Antibody Fv designs against a Lentibacter Lrp/AsnC ligand binding domain-containing protein

Target sequence: MSDCVFVQLRCKPGTTYKVAEALVMKELHSELYSTSGEWDLLLKVYVPKGEDIGKFINDQLLDVVDIERSLTTLTFKVF

Starting Fv, numbered sequentially along each chain: VH: EVQLVESGAEVKKPGSSVKVSCKASGGNFREDRITWVRQAPGQGLEWVGGFIIFFDRTNYAQKFQGRVTITADESTSTAYMELTSLTSEDTAVYYCARSSIHRLKKIDPWGQGTLVTVSS VL: DIQLTQSPSSLSASVGDRVTITCQASQDIIIFLNWYQQKPGKAPNLLIYDASTLQTGVPSRFRGSGSGTDFTFTISSLQPEDIATYYCQQALKYPLTFGQGTRLEIK

A model of the two together, with the target as the first chain:
């Protein structure tokens, strides 16, 4: 079973929709939302079985400009 | 609930064009992707293209590049697929289908389909 | 392009039987496989998305499983209304592609 993680992104001021457009065109995520507060975007991502989670996420985000910070939250159990 | 209603069946001559409409209700059309899929009689499903309305982005199957244009009118919540230079091989039922930009991979609902018949 | 191969192309089964259909992808699609039911003269109807998630309102006898390249669709106890053609569809990337379909008939 593939690992499910959540990725939160902080974007440069004024760029959130440009970042969202780039992520939508990649379609690697199962869900994408804009959010209020400290973070601008929330992604639900499934990582291929056997892949290094950190490397997979970083590789997918490398070419997306205007991301200032990312936080990947691992999950253990889905209820 | 989101519902999609397509335009009526069309009979076309080879070399002409067809424009199929897909009217959405019950949702937020601006935040949708409208996907077009066709099915020739007795055959499987073939993706034609899609349109992410919020970002004004289209994608077309390579087979249809240069012949297909997918558009939308937000004021009427209606998407359109226009296919030009028709041949008998374009005879098919054309479906529109929807997904939210928040969850593009979940494609539901589908329109009832529009039969386009191309014959001389 | 990602090719999807369904097996079998057609099958006949009796009411109450367990039915299994497989879909093999030409490359890893993680979990992004949808299953559709299409009855004659009707639009495809989404049954399962993300390999195993049942769409709202779909009977629990329908089940999907798998990840990567190998996926399975199961009907636990075949009902007469399940006569249809079943399609898998990958949703990882463009172009979106469908399996060739599996025609299910009742003996």
């Amino acid at each position: 079973m593939s690992d499910c993680v959540f990725v939160q992104l902080r974007c440069k001021p004024g760029t959130t929709y440009k970042v969202a457009e780039a992520l939508v065109m990649k379609e690697l995520h199962s869900e994408l939302y804009s959010t209020s507060g400290e973070w601008d975007l929330l992604l639900k991502v499934y990582v291929p079985k056997g892949e290094d989670i950190g490397k997979f996420i970083n590789d997918q985000l490398l070419d997306v400009v205007d991301i200032e910070r990312s936080l990947t939250t691992l999950t253990f159990k889905v209820f | 609930e989101v519902q999609l209603v397509e335009s009526g069946a069309e009979v076309k001559k080879p070399g002409s064009s067809v424009k199929v409409s897909c009217k959405a209700s019950g949702g937020n059309f601006r935040e949708d992707r409208i996907t077009w899929v066709r099915q020739a009689p007795g055959q499987g499903l073939e993706w034609v293209g899609g349109f992410i309305i919020f970002f004004d982005r289209t994608n077309y199957a390579q087979k249809f590049q240069g012949r297909v244009t997918i558009t939308a009118d937000e004021s009427t919540s209606t998407a359109y697929m226009e296919l030009t230079s028709l041949t008998s091989e374009d005879t098919a039922v054309y479906y529109c289908a929807r997904s939210s930009i928040h969850r593009l991979k979940k494609i539901d609902p589908w329109g009832q389909g529009t039969l386009v018949t191309v014959s001389s | 392009d990602i090719q999807l191969t369904q097996s079998p192309s057609s099958l006949s089964a009796s009411v109450g039987d367990r039915v299994t259909i497989t879909c093999q992808a030409s490359q890893d699609i993680i979990i992004f496989l949808n299953w559709y039911q299409q009855k004659p003269g009707k639009a495809p109807n989404l049954l399962i998305y993300d390999a195993s998630t049942l769409q709202t309102g779909v009977p629990s006898r329908f089940r999907g499983s798998g990840s990567g390249t190998d996926f399975t669709f199961t009907i636990s106890s075949l009902q007469p209304e399940d006569i249809a053609t079943y399609y898998c569809q990958q949703a990882l990337k463009y172009p979106l592609t469908f399996g060739q379909g599996t025609r299910l008939e009742i003996k």

None of these antibodies was made or assayed, so all structures and binding effects are computed predictions.

Design 1. Light-chain L96->Y in CDR-L3 improved predicted binding. The leucine had made no lasting contact, whereas the tyrosine lay against E27 in a target loop and hydrogen-bonded to it. Its greater reach and a hydroxyl suited to an acidic partner probably explained the gain. This design became the template.

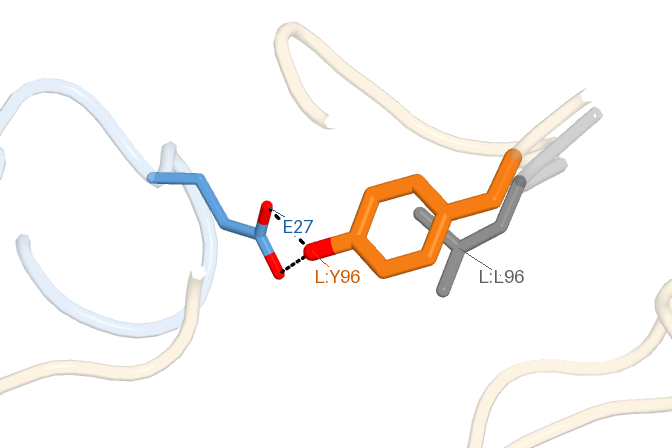
Light-chain L96->Y beside target E27, with the old side chain in gray, the new one in orange and the target in blue. The close-ups each come from a single predicted structure, whose polar contacts are dashed; the discussion ignores those that don't recur across predictions.

Design 2. With light-chain Y94->T, also in CDR-L3, the Fv outperformed the template in silico. The tyrosine had rested against target E27 and hydrogen-bonded to it, while threonine only grazed it. Elsewhere, heavy-chain I101 gained a backbone hydrogen bond to target H29. A smaller residue may have eased crowding around E27 and let CDR-H3 settle closer. The mutation was carried forward.

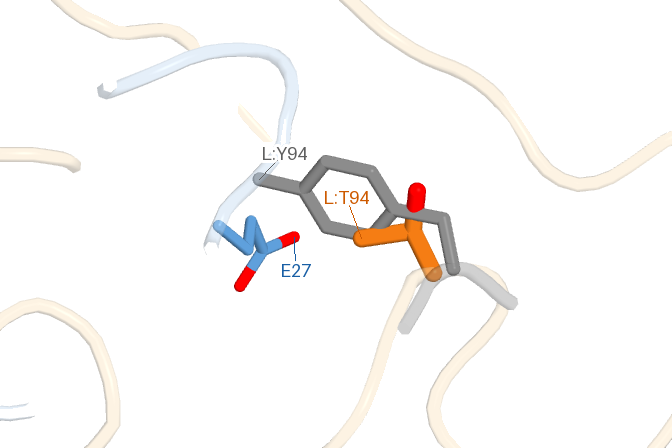
Light-chain Y94->T beside target E27.

Design 3. Heavy-chain F54->L (CDR-H2), light-chain F32->Y (CDR-L1) and light-chain K93->R (CDR-L3) were together expected to enhance affinity. Light-chain Y32 kept the ring's contacts with target strand residues S30 and Y46, and its hydroxyl allowed a hydrogen bond to the Y46 backbone. Heavy-chain L54 still touched target Y17, and light-chain R93 remained marginal to target E27. Light-chain T94 gained a hydrogen bond to E27, although heavy-chain K105 lost its salt bridge there and heavy-chain I52 and L104 drew away from target V24. No single mutation could be credited, and all three entered the template.

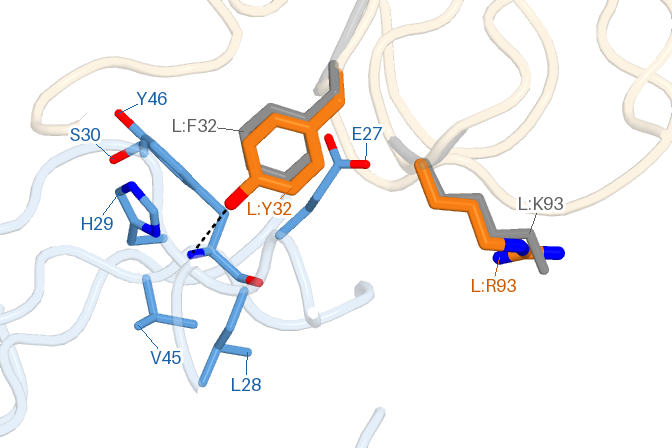
Light-chain F32->Y and K93->R near target E27, S30 and Y46.

Design 4. Heavy-chain D56->G in CDR-H2 left predicted binding essentially unchanged. Neither residue engaged the target, so losing the charge and adding flexibility apparently mattered little. The template remained design 3.

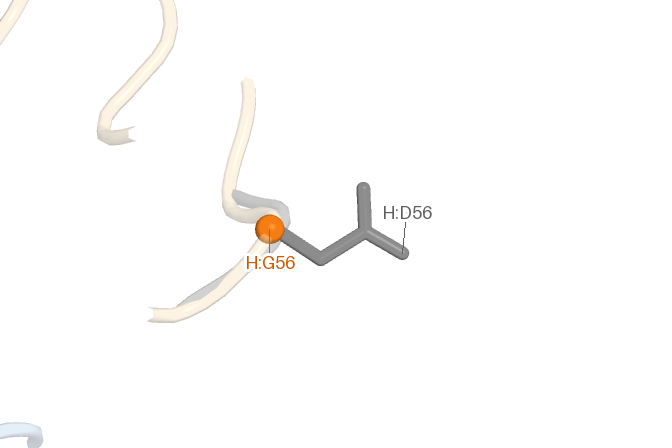
Heavy-chain D56->G, with no target residue close enough to draw.

Design 5. Combining heavy-chain F55->I (CDR-H2), heavy-chain K105->R (CDR-H3) and light-chain R93->L (CDR-L3) was predicted to destabilize the complex. Heavy-chain F55 had covered A20, E21 and V24 on a target helix; isoleucine gave up A20 and touched M25. Nearby, heavy-chain L54 shifted from target Y17 to E21, and heavy-chain R57 lost its salt bridge to E21. Heavy-chain R105 added a hydrogen bond to the target H29 backbone but no longer lay against E27. Light-chain L93 made no contact, and light-chain Y32 lost its bond to target Y46. A displaced CDR-H2 was a plausible cause, though not isolated, and the set was dropped.

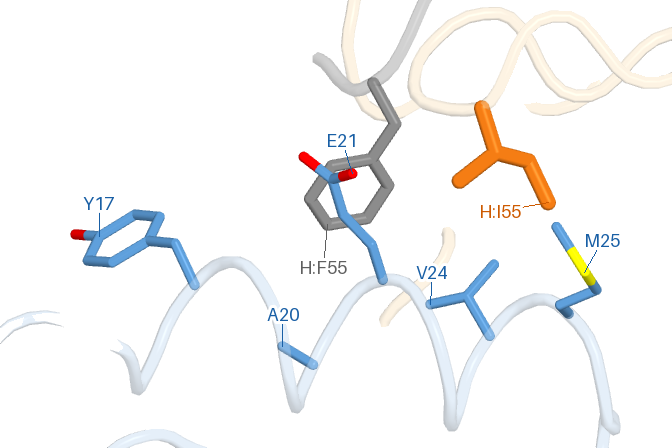
Heavy-chain F55->I near target A20, E21, V24 and M25.

Design 6. Heavy-chain R103->Y (CDR-H3), light-chain I30->H (CDR-L1) and light-chain Y96->P (CDR-L3) sharply reduced predicted binding. Heavy-chain Y103 traded the arginine's salt bridge with target E31 for a hydrogen bond to target Y33. Light-chain H30 kept target P48 but lost Y46, and light-chain P96 gave up the tyrosine's hold on target E27. Weaker pairing with both glutamates probably contributed, but the effects could not be separated. None was kept.

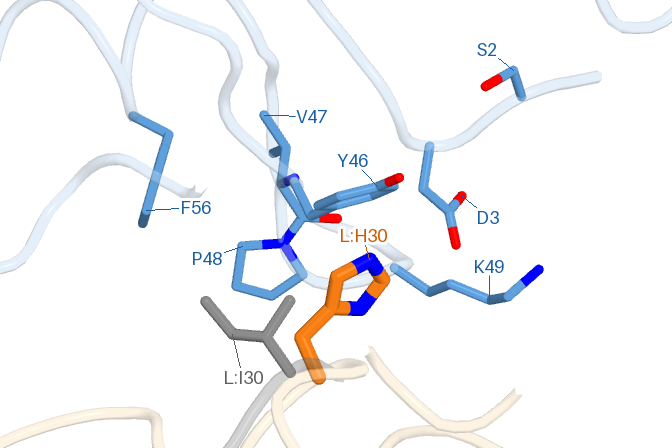
Light-chain I30->H near target Y46 and P48.

Design 7. Heavy-chain L54->F and R57->P in CDR-H2, together with heavy-chain H102->Y in CDR-H3, underperformed by a wide margin in silico. Like leucine, F54 touched target Y17. Proline stayed against target M25 but could not replace the arginine's salt bridge to E21, and it may have distorted the loop. Heavy-chain Y102 preserved the backbone pairing with target L32 while losing contact with Y33. Light-chain T94 also lost a hydrogen bond to target E27, although heavy-chain K105 regained its salt bridge. The template stood.

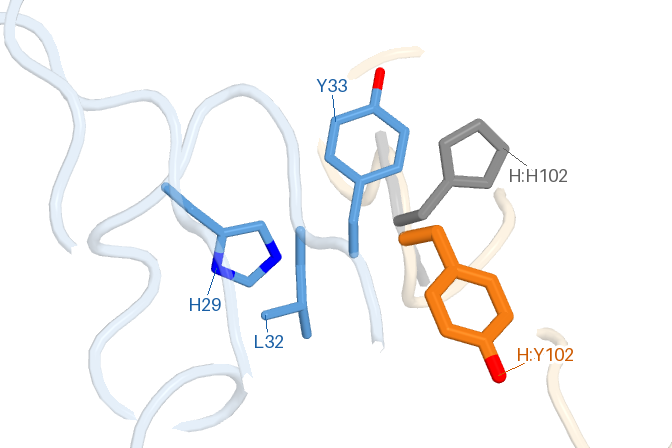
Heavy-chain H102->Y near target H29, L32 and Y33.

Design 8. Predicted binding was about the same after heavy-chain N28->T in CDR-H1. Both small polar residues stayed clear of the target, and the mutation was not adopted.

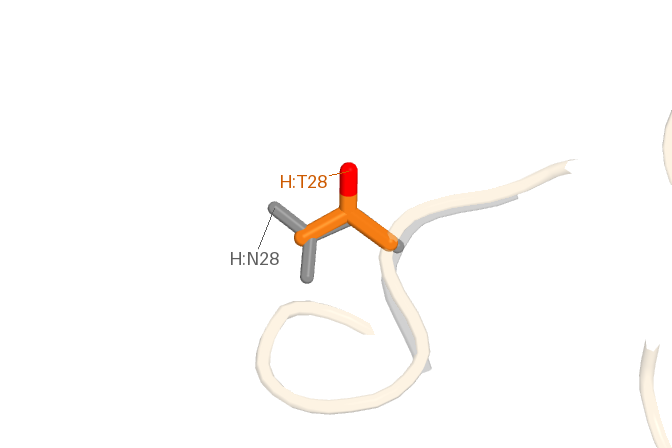
Heavy-chain N28->T, with no target residue within drawing range.

Design 9. Light-chain S52->D in CDR-L2 was not expected to alter affinity. Serine had no partner on the target and the added negative charge found none, so the template kept serine.

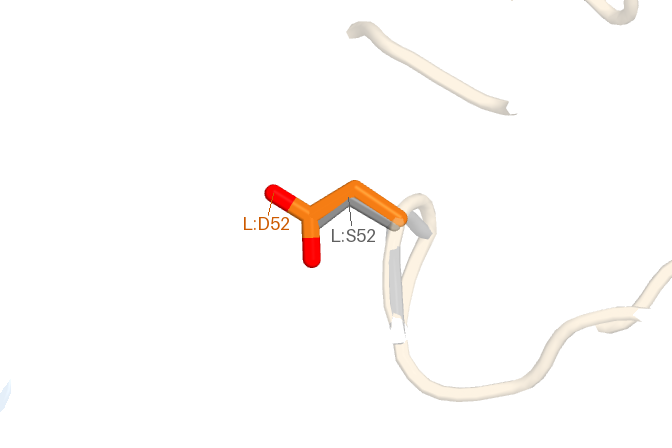
Light-chain S52->D, with no target residue near enough to show.

Design 10. Heavy-chain I52->V in CDR-H2 performed on a par with the template in silico. Isoleucine had only brushed target V24 and M25, whereas the shorter valine settled against V24. Heavy-chain F55 also reached target Y17, and heavy-chain L104 reached V24. These added contacts brought no clear benefit, and the mutation was set aside.

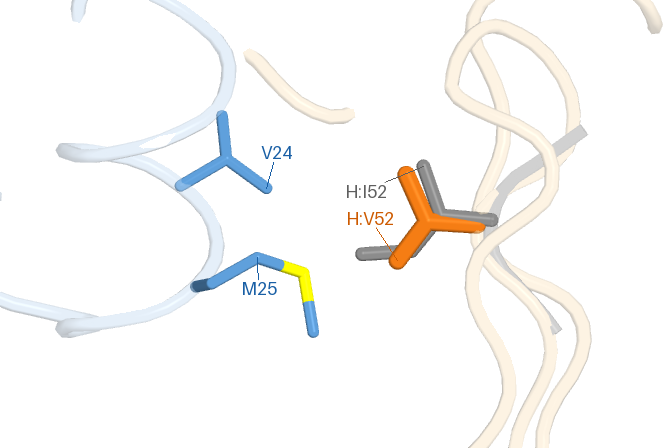
Heavy-chain I52->V beside target V24 and M25.

Design 11. Heavy-chain K105->R (CDR-H3), light-chain I30->V (CDR-L1) and light-chain Y96->I (CDR-L3) were jointly expected to reduce affinity. Heavy-chain R105 kept the lysine's contacts with target E27 and added a bond to the H29 backbone. Light-chain V30 still touched target Y46 and P48. Light-chain I96, however, could not hydrogen-bond to E27 and lost contact, while light-chain T94 and Y32 lost their bonds to E27 and Y46, respectively. Given design 1, removing the tyrosine was the likeliest cause. The set was discarded.

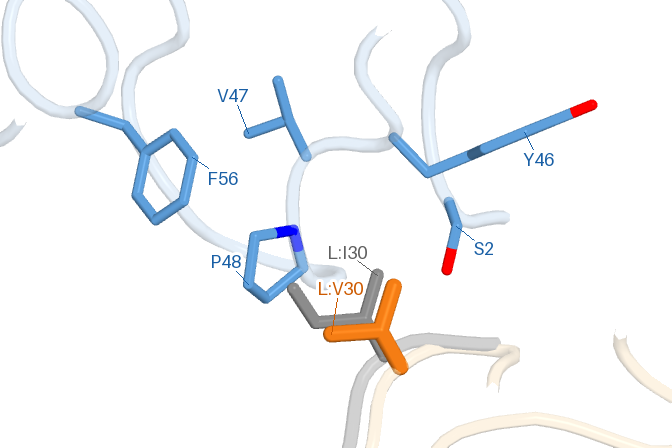
Light-chain I30->V near target Y46 and P48.

Design 12. Predicted binding was reduced by heavy-chain K105->R (CDR-H3) combined with light-chain Y32->F (CDR-L1) and T94->F (CDR-L3). The arginine again reached the target H29 backbone. Light-chain F32 stayed against target S30 and Y46 but lacked the hydroxyl to bond with the Y46 backbone. Light-chain F94 only skimmed target E27, where threonine had made hydrogen bonds. A penalty for bulk at that position would agree with design 2, though it was not isolated here. The template was retained.

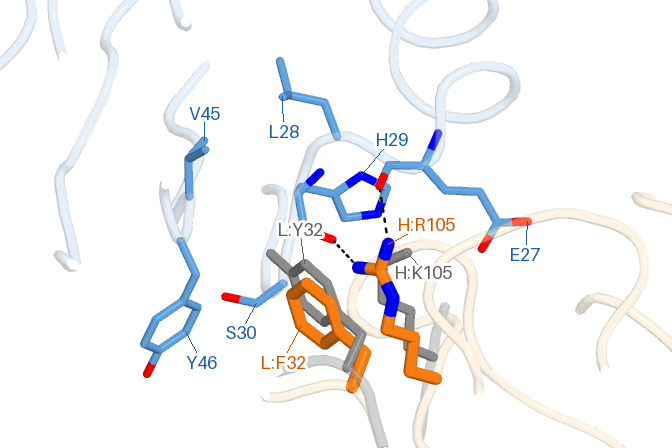
Light-chain Y32->F and heavy-chain K105->R near target E27, H29, S30 and Y46.

Design 13. Heavy-chain L54->I in CDR-H2 made no appreciable difference to predicted binding. Both isomers rested against Y17 on the target helix, suggesting that this hydrophobic contact tolerated different branching. Leucine stayed in the template.

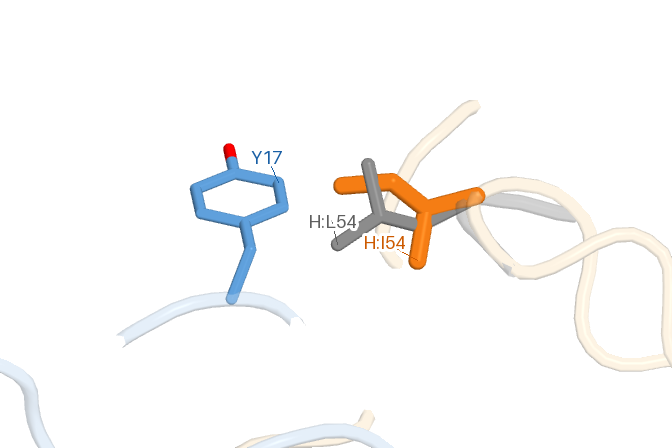
Heavy-chain L54->I beside target Y17.

Design 14. The Fv carrying light-chain I30->F in CDR-L1 underperformed in silico. Isoleucine had touched target Y46 and P48; phenylalanine kept P48 but exchanged Y46 for target F56. Valine had preserved the original contacts and histidine had not, so a compact aliphatic residue seemed to fit this spot better than a ring. The mutation was not kept.

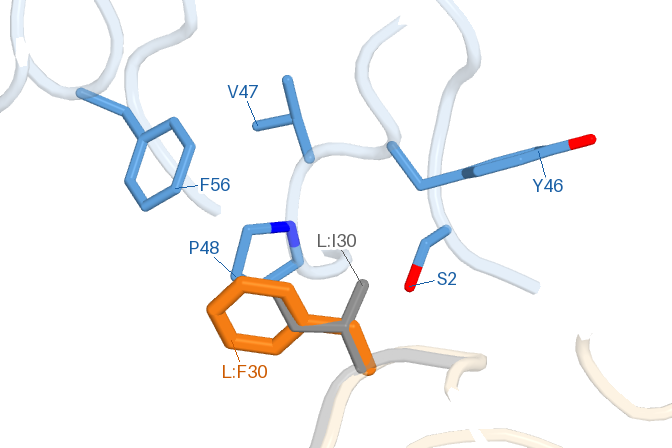
Light-chain I30->F near target Y46, P48 and F56.

Design 15. Heavy-chain F55->V in CDR-H2 was predicted to destabilize the complex. Valine touched target E21 and M25 but lost the ring's contacts with A20 and V24. As in design 5, heavy-chain L54 left target Y17 and heavy-chain R57 lost its salt bridge to E21, despite heavy-chain I52 and I101 closing in on V24. The broad ring probably both covered the helix and positioned its neighbors. Phenylalanine was retained.

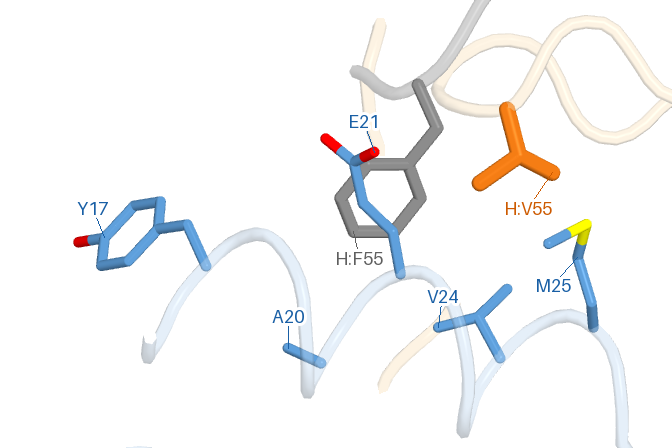
Heavy-chain F55->V near target A20, E21, V24 and M25.

Design 16. Light-chain A91->I in CDR-L3 was expected to reduce affinity greatly. Both residues only grazed target E27, but the surroundings changed. Heavy-chain I101 and light-chain T94 lost their backbone hydrogen bonds to target H29 and E27, respectively. Heavy-chain K105 swapped close packing with E27 for a salt bridge, and light-chain Y32 gained a bond to the target L28 backbone. The extra bulk probably displaced the loops around E27, and the template kept alanine.

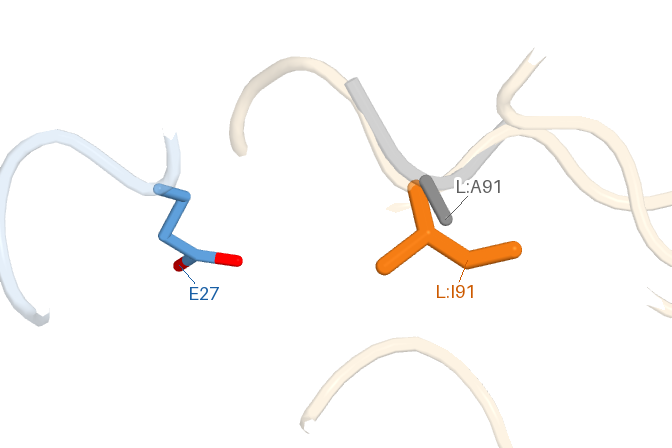
Light-chain A91->I beside target E27.

Design 17. With heavy-chain H102->N in CDR-H3, predicted binding was about unchanged. Asparagine lost the histidine's contact with target Y33 but kept the backbone hydrogen bond to strand residue L32. The Y33 contact therefore appeared dispensable. The mutation was not carried forward.

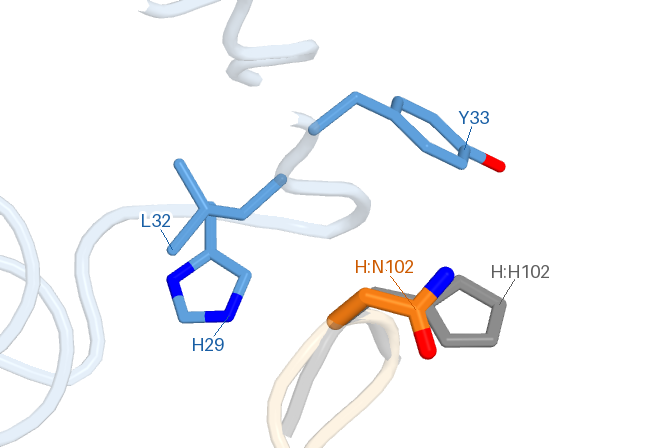
Heavy-chain H102->N near target H29, L32 and Y33.

Design 18. Light-chain Y32->H in CDR-L1 roughly matched the template in silico. The smaller ring made only glancing contact with target S30 and Y46 and lost the bond to the Y46 backbone. The contacts did not explain this tolerance, which cautioned against crediting that bond for design 3. The template was unchanged.

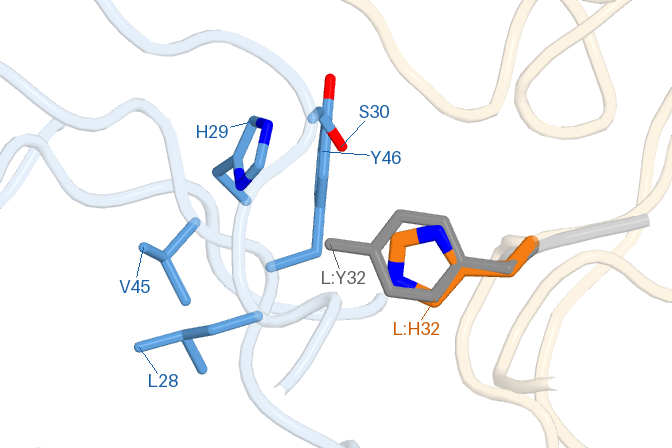
Light-chain Y32->H near target S30 and Y46.

Design 3 was the best overall, far outperforming the starting Fv in silico with a confidently predicted interface. It carried heavy-chain F54->L and light-chain F32->Y, K93->R, Y94->T and L96->Y.

Final sequence: VH: EVQLVESGAEVKKPGSSVKVSCKASGGNFREDRITWVRQAPGQGLEWVGGFIILFDRTNYAQKFQGRVTITADESTSTAYMELTSLTSEDTAVYYCARSSIHRLKKIDPWGQGTLVTVSS VL: DIQLTQSPSSLSASVGDRVTITCQASQDIIIYLNWYQQKPGKAPNLLIYDASTLQTGVPSRFRGSGSGTDFTFTISSLQPEDIATYYCQQALRTPYTFGQGTRLEIK

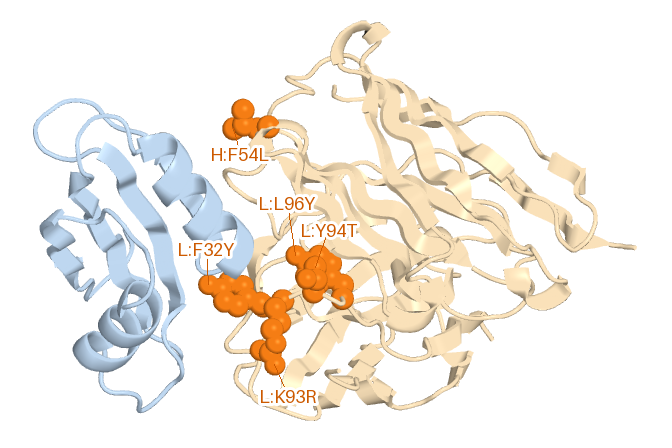
The final complex, with the target in pale blue, the Fv in pale orange and the mutated side chains as orange spheres.

The predictions favored a binder that surrounded target E27 with polar partners without crowding it: tyrosine at light-chain 96, the smaller threonine at 94 and alanine at 91, alongside heavy-chain R33 and K105. On the target helix, they favored phenylalanine at heavy-chain 55, with leucine or isoleucine at 54 facing Y17. Target Y46 and P48 were best met by a compact aliphatic residue at light-chain 30, while light-chain 32 accepted tyrosine or histidine. CDR-H3 made backbone bonds to target H29 and L32, and heavy-chain 102 tolerated asparagine.

The models argued against bulk at light-chain 91, a ring at light-chain 30 or 94, and a small branched residue at heavy-chain 55. They also supported keeping heavy-chain R57 and R103 paired with target E21 and E31, and K105 as lysine, although those residues were changed only alongside other mutations. Mutations away from the interface offered no predicted gain.